# Editing a minibinder against an 8-oxo-dGTP diphosphatase

The target was an 8-oxo-dGTP diphosphatase from Alphaproteobacteria.

Target sequence: MTKLVLVVAAALFNERGEVLLAQRPEGKSMAGLWEFPGGKIEAGETPEIALARELNEELGIVCKPEDFQSITFVSHSYEDFHLLMPLFGLKEWRGELRSIEGQVLEWVNIDRLHDYPAPAADIPIFNELIARKHHAETSEKARDCL

Starting binder sequence: SLSEEEKEIIRSGMQKMKDRYEDTVKEIRELLGAGGPDAIEGIEFLRNFYEKNQQQLQDLLNQ

Computed backbone of the complex, before any changes:
């Protein structure tokens, strides 16, 4: 029977409009692939609470769950499970962003996202963010809402 | 306030998200069985995210 895996992920944006990617360290599955930070939801958590916890554990930052903005979601079938992963956007947090779990972090120009090898589930997110940036050439409000 | 072009971009994005949401609900039901506890949990999880997203965008259209 196919197992459902519920994961939350964040698109963190800096003031230049770049998005943060984290490279999976050696010794883990999919080592070397670049992904949005996040993780599995634990029992009793809302998605936003789970994401705030994961960002603190991985990056050392403090986020308010109410500040997350919904962007899109991914639904992707792997061989042994089905992944369901909402993506939330965030532009502000407290604390200095740093790598706690050994991942390499990089601020990525959205037009260059496809230069970064990524898990299959993350590729539709790359496409979505690129499309939103192109719409923003007409308005920053349109970019922020799509 | 938003131009008509900007509003149409938002409406198009909302429709695209609605179509993806509906297709994903069908997929989860087929994969996990419509009455199964994992399907119920996954659909409720997705529905809450989807409704928040649509309301967020509708609020912008109403400005």
């Amino acid at each position: 029977m196919t197992k459902l895996v519920l994961v939350v992920a964040a698109a963190l944006f800096n003031e230049r409009g770049e998005v943060l990617l984290a490279q999976r360290p050696e010794g883990k599955s999919m080592a070397g692939l670049w992904e949005f930070p996040g993780g599995k939801i634990e029992a009793g958590e809302t998605p936003e609470i789970a994401l705030a916890r994961e960002l603190n554990e991985e990056l050392g930052i403090v986020c308010k769950p109410e500040d997350f903005q919904s962007i899109t979601f991914v639904s992707h079938s792997y061989e042994d499970f089905h992944l369901l992963m909402p993506l939330f956007g965030l532009k502000e947090w407290r604390g200095e962003l740093r790598s706690i779990e050994g991942q390499v972090l990089e601020w990525v120009n959205i037009d260059r996202l496809h230069d970064y090898p990524a898990p299959a589930a993350d590729i539709p997110i790359f496409n979505e963010l690129i499309a939103r940036k192109h719409h923003a050439e007409t308005s920053e409000k349109a970019r922020d809402c799509l | 306030s938003l131009s008509e072009e900007e509003k149409e971009i938002i409406r198009s994005g909302m429709q695209k998200m609605k179509d993806r949401y509906e297709d994903t609900v069908k997929e989860i039901r087929e994969l996990l069985g419509a009455g199964g506890p994992d399907a119920i949990e996954g659909i409720e999880f997705l529905r809450n995210f989807y409704e928040k997203n649509q309301q967020q965008l509708q609020d912008l259209l109403n400005q």

All structures and effects on binding described here were computed, and none has been tested by experiment.

## I10V and L60W

Together, I10V and L60W left predicted binding about the same, and the parent sequence was kept. The binder's Ile10 and Leu60 had both rested against the target's Cys145. The shorter valine lost steady contact, while tryptophan still reached the cysteine but found no new partner.

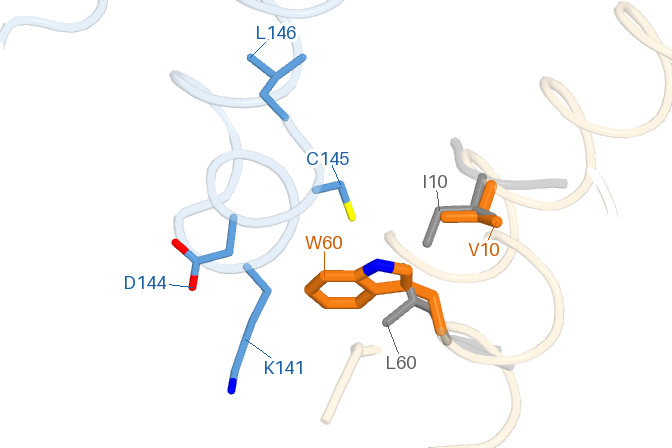
I10V and L60W near the target's Cys145 and Leu146, with old side chains in gray, new ones in orange and target residues in blue. Throughout, dashed lines are the polar contacts of just the one model drawn; the description keeps to bonds found in a majority of the models.

## G13I and L46W

The G13I and L46W variant was far inferior by the score and was discarded. In the binder, Gly13 had only grazed the target's Leu146, while Leu46 lay against its Phe73 and Leu84. The variant could not be placed reliably on the target. Both edits added bulk, so crowding was a plausible cause, though at which site was unclear.

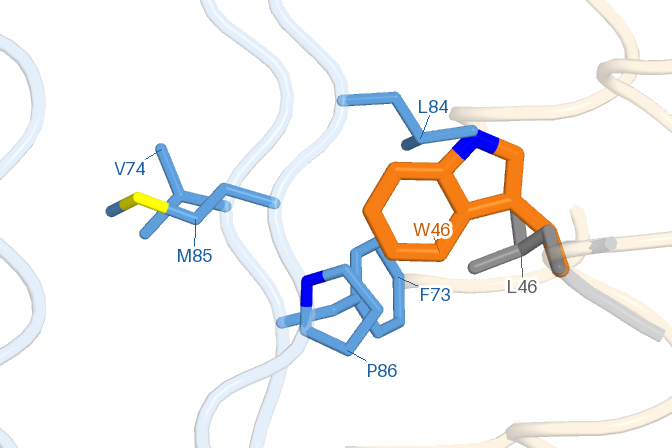
L46W, laid onto the parent's pose, beside the target's Phe73 and Leu84.

## E27A

E27A was predicted to weaken binding and was not kept. Glu27, on the binder's first helix, had formed a hydrogen bond with the target's Ser75. Alanine cannot accept that bond and made no lasting contact, which probably explained the loss.

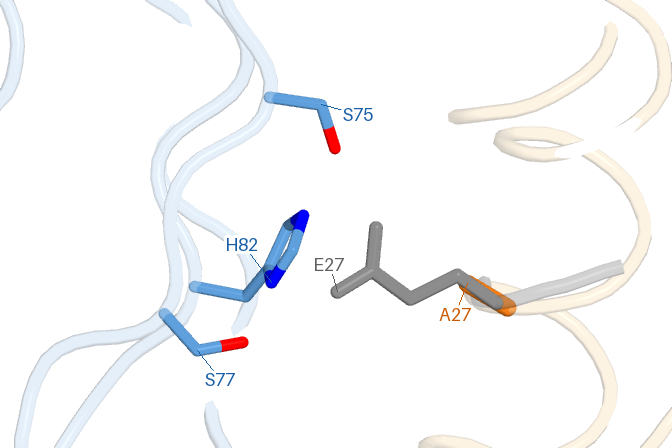
E27A near the target's Ser75, Ser77 and His82.

## F45K

With F45K the modelled interface deteriorated, so the parent sequence stood. Phe45, on the binder's second helix, had occupied a hydrophobic patch formed by the target's Leu6, Ile41, Pro47, Leu84 and Pro86. Lysine retained only Leu6 and Pro47, adding a hydrogen bond to the backbone of the target's Glu45. Other contacts shifted, and the binder's Asn53 and Gln56 lost hydrogen bonds to the target's Ser70. A flexible, charged chain seemed a poor substitute for a broad nonpolar ring.

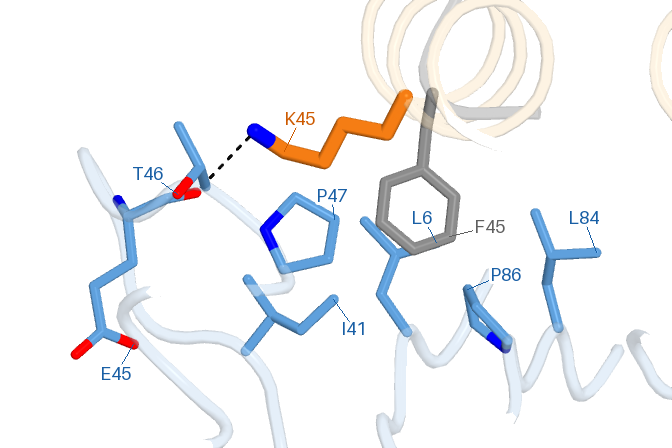
F45K among the target's Leu6, Ile41, Glu45, Pro47, Leu84 and Pro86.

## L57V

L57V made little difference to predicted binding and was set aside. The binder's Leu57 had touched the target's Cys145, which valine no longer reached consistently. That contact apparently contributed little.

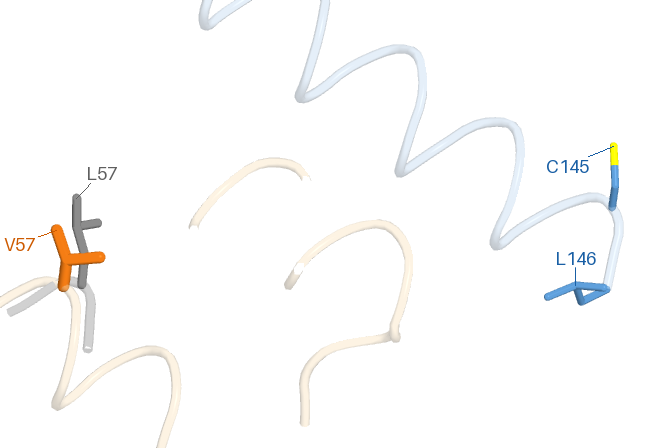
L57V near the target's Cys145 and Leu146.

## E6T and R20W

Combining E6T with R20W was predicted to destabilize the complex greatly, and neither was kept. At binder position 6, threonine preserved the hydrogen bond and packing with the target's Ser139. Tryptophan at position 20 maintained arginine's contacts with the target's Phe73 and reached Ser75, but lost the hydrogen bond to Thr72. The binder's Glu27 also lost its bond to Ser75, although its Ile28 gained contact with the target's Leu84. These lost bonds made R20W the likelier cause, but it was not tested alone.

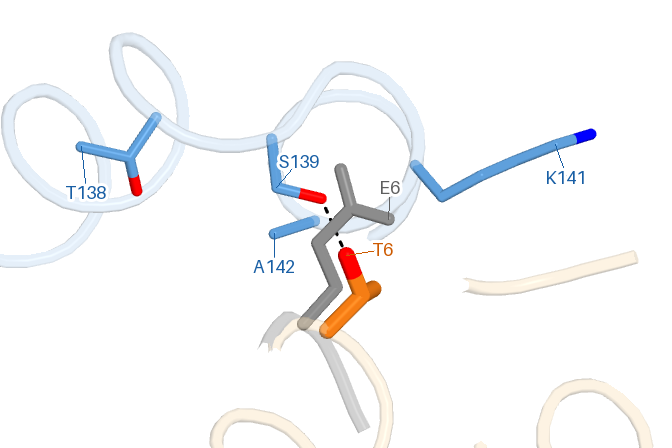
E6T beside the target's Ser139 and Lys141.

## E6D

The E6D variant was level with the parent sequence by the score and did not replace it. The shorter aspartate still hydrogen-bonded to the target's Ser139 but no longer packed against it, suggesting that the packing was dispensable.

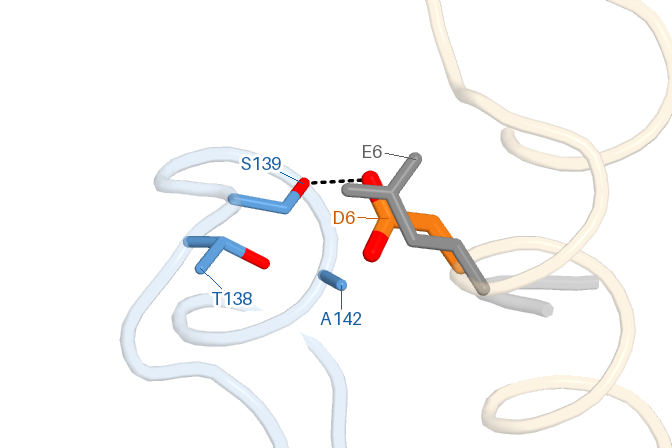
E6D near the target's Thr138, Ser139 and Ala142.

## N53Y

N53Y was predicted to strengthen binding, and this variant became the parent sequence. Asn53, on the binder's second helix, had hydrogen-bonded to the target's Ser70. Tyrosine instead lay against both Ser70 and Ile71, on a target strand. The binder's Gln56 also traded a hydrogen bond to Ser70 for packing, and its Met17 lost contact with the target's Thr72. Covering the strand with an aromatic ring appeared to be worth more than the polar contacts given up.

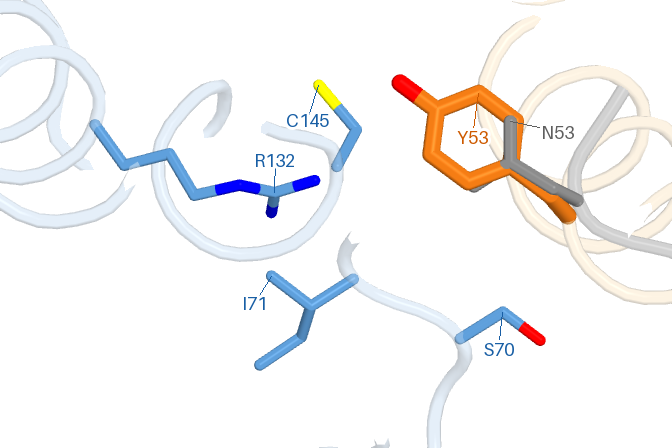
N53Y beside the target's Ser70, Ile71 and Cys145.

## S1M

With S1M, the modelled interface was about as good as before, and the edit was dropped. The backbone of the binder's Ser1 had formed a hydrogen bond with the target's Lys141, whereas methionine made no persistent contact. Chain ends are often mobile, which may explain the indifference.

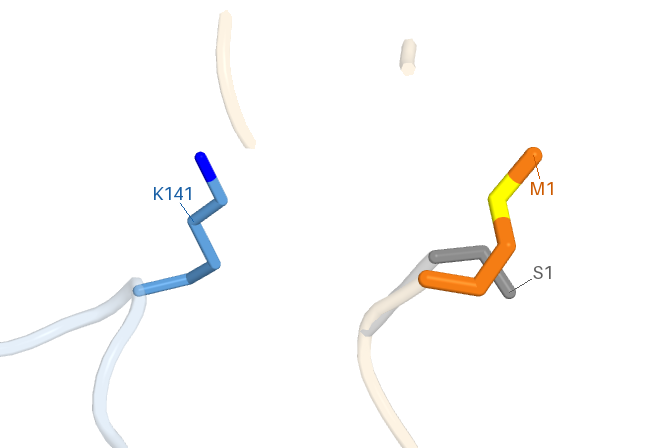
S1M near the target's Lys141.

## L60Q

L60Q had little effect on the predicted stability of the complex and was not adopted. Glutamine touched the target's Cys145 as leucine had, though the binder's Gln56 stopped packing against the target's Ser70. Having accepted both tryptophan and glutamine, position 60 seemed undemanding.

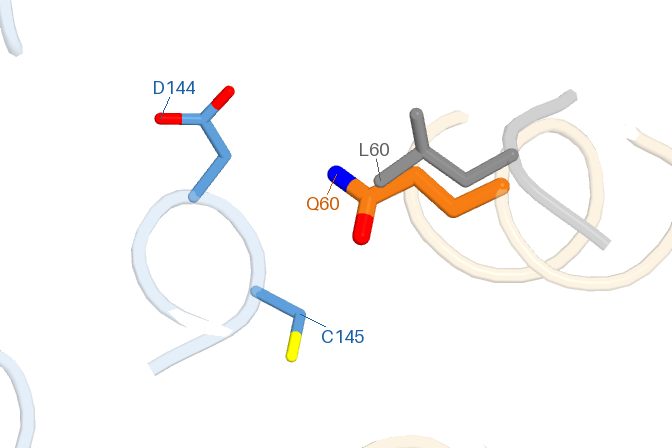
L60Q beside the target's Asp144 and Cys145.

## E27R and F49D

E27R with F49D was predicted to weaken binding severely, and the parent sequence remained. The binder's Glu27 had bonded to the target's Ser75, while its Phe49 covered the target's Ser70 to Phe73, Pro86 and Phe88. No dependable bound arrangement emerged for the variant. Burying a carboxylate in that largely nonpolar site would be costly, but the charge reversal at position 27 could also have contributed.

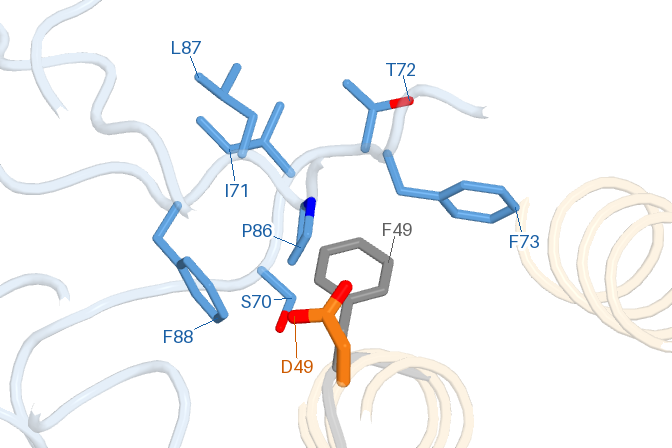
F49D, laid onto the parent's pose, among the target's Ser70, Phe73, Pro86 and Phe88.

## T24V and E41W

The modelled interface deteriorated sharply with T24V and E41W, and both were discarded. Valine kept threonine's contact with the target's Phe73 and added Ser75, while tryptophan met the target's Leu6 as glutamate had. Elsewhere, the binder's Asp38 gained contact with the target's Leu4, and its Arg20 lost the hydrogen bond to the target's Thr72. These modest changes did not readily explain so large a decline.

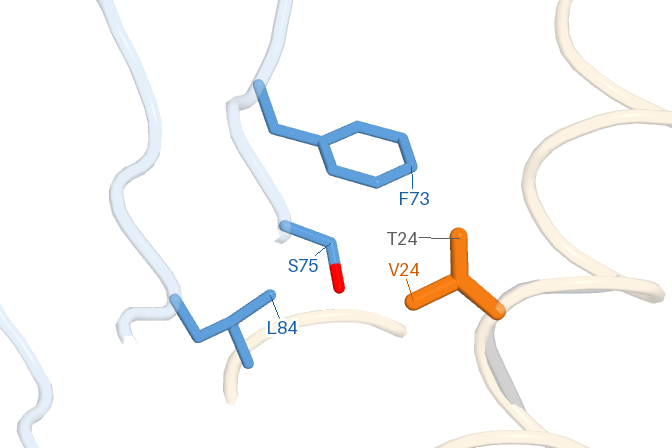
T24V near the target's Phe73, Ser75 and Leu84.

## L32F and E51L

The variant carrying L32F and E51L was superior by the score and became the parent sequence, with N53Y retained. Leu32, on the binder's first helix, had touched the target's Thr2 and Leu4. The larger phenylalanine kept these and extended to Lys3 and His82. Binder position 51 had no steady contact with the target before or after. The wider packing made L32F the more obvious explanation, but leucine at 51 might have helped the binder's own helix, and the edits were never separated.

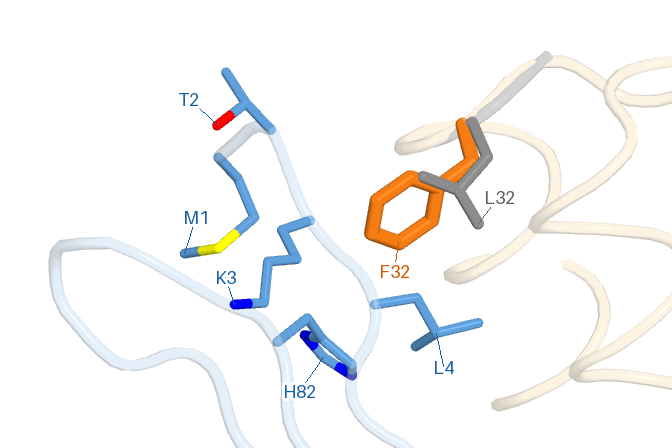
L32F against the target's Thr2, Lys3, Leu4 and His82.

## F45I and L46A

F45I and L46A together were predicted to destabilize the complex and were not carried forward. Isoleucine held on to the target's Leu6, Pro47 and Leu84, but lost the ring's contacts with Val8, Ile41 and Pro86. Alanine left the target's Phe73 and only brushed Leu84. The binder's Arg20 also lost its bond to the Phe73 backbone. Smaller side chains probably left the hydrophobic patch underfilled, despite new packing by the binder's Thr24 and Glu27.

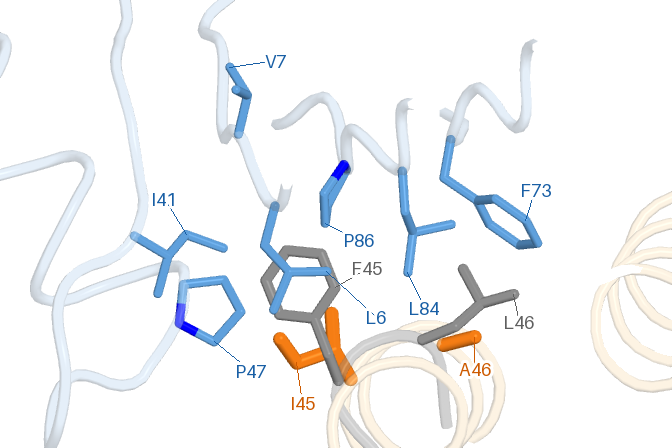
F45I and L46A near the target's Leu6, Ile41, Phe73, Leu84 and Pro86.

## F32W and L46N

Pairing F32W with L46N gave a variant far inferior by the score, which was dropped. Its position on the target was too uncertain to assign contacts. Asparagine put a polar amide where the binder's Leu46 had met the target's Phe73 and Leu84, a likely penalty. Whether tryptophan could replace the binder's Phe32 against the target's Leu4 and His82 remained unresolved.

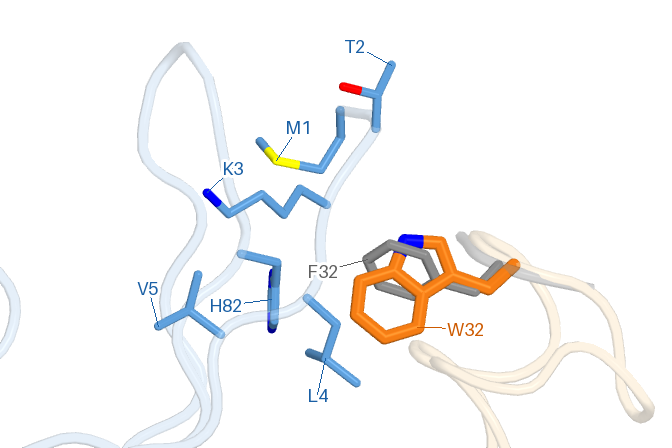
F32W, laid onto the parent's pose, near the target's Thr2, Lys3, Leu4 and His82.

## L31Y

L31Y was predicted to weaken binding, leaving the parent sequence in place. Both leucine and tyrosine at this binder position packed against the target's His82. The larger ring gained no partner, and the contacts did not explain the decline.

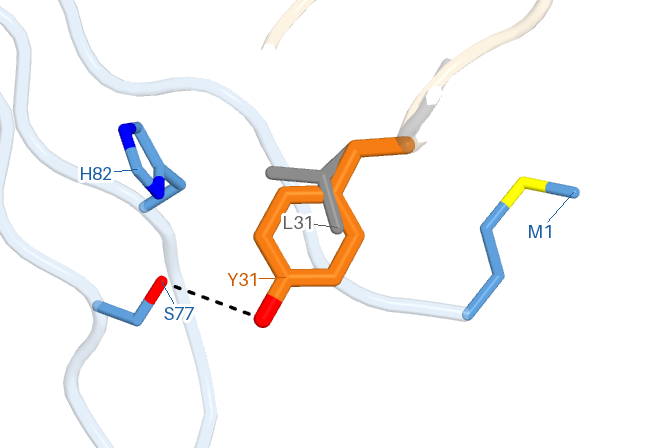
L31Y beside the target's Ser77 and His82.

## L46P

L46P was predicted to destabilize the complex profoundly and was discarded. The binder's Leu46 had nestled against the target's Phe73 and Leu84, and with proline no convincing bound structure was found. Proline lacks a backbone amide hydrogen, so it probably disturbed the second helix as well as removing leucine's packing.

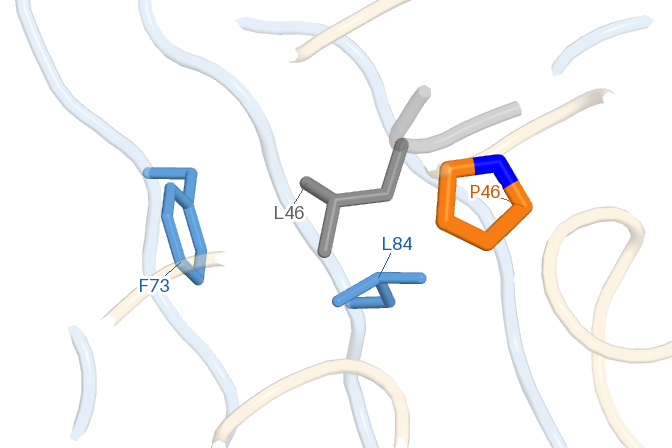
L46P, laid onto the parent's pose, beside the target's Phe73 and Leu84.

## The resulting design

The best design carried L32F, E51L and N53Y. It was far superior to the starting binder by the score, and its interface was modelled with confidence.

Final binder sequence: SLSEEEKEIIRSGMQKMKDRYEDTVKEIRELFGAGGPDAIEGIEFLRNFYLKYQQQLQDLLNQ

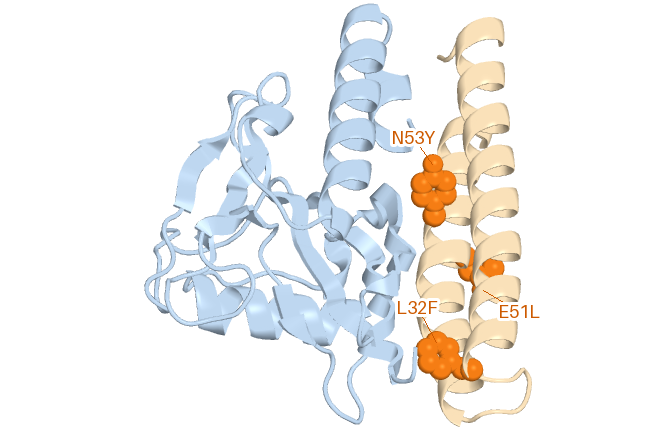
The whole final complex, with the target in pale blue, the binder in pale orange and the side chains that differ from the start as orange spheres.

## What this target wants from a binder

The predictions favored a hydrophobic core on the binder's second helix: Phe45 over the target's Leu6, Val8, Ile41, Pro47, Leu84 and Pro86; Leu46 against its Phe73 and Leu84; and Phe49 across its Ser70, Thr72, Phe73, Pro86 and Phe88. Every variant altering these positions fared worse, although only F45K and L46P were tested singly. Beside this core, tyrosine at binder position 53 was favored for covering the target's Ser70 and Ile71.

On the first helix, the models preferred Glu27 bonded to the target's Ser75, and leucine over tyrosine at position 31. Evidence from paired edits also supported Arg20, bonded to the target's Thr72 and Phe73 backbone, and Phe32 near the target's N-terminus, introduced alongside Leu51. Binder positions 1, 6, 10, 57 and 60, facing the target's C-terminal region, tolerated change without benefit.

The predictions argued against charge or smaller side chains in the hydrophobic core, proline in the second helix, and loss of the hydrogen bonds to the target's Thr72 and Ser75. Added bulk accompanied improvement only where it reached more target surface while sparing those bonds.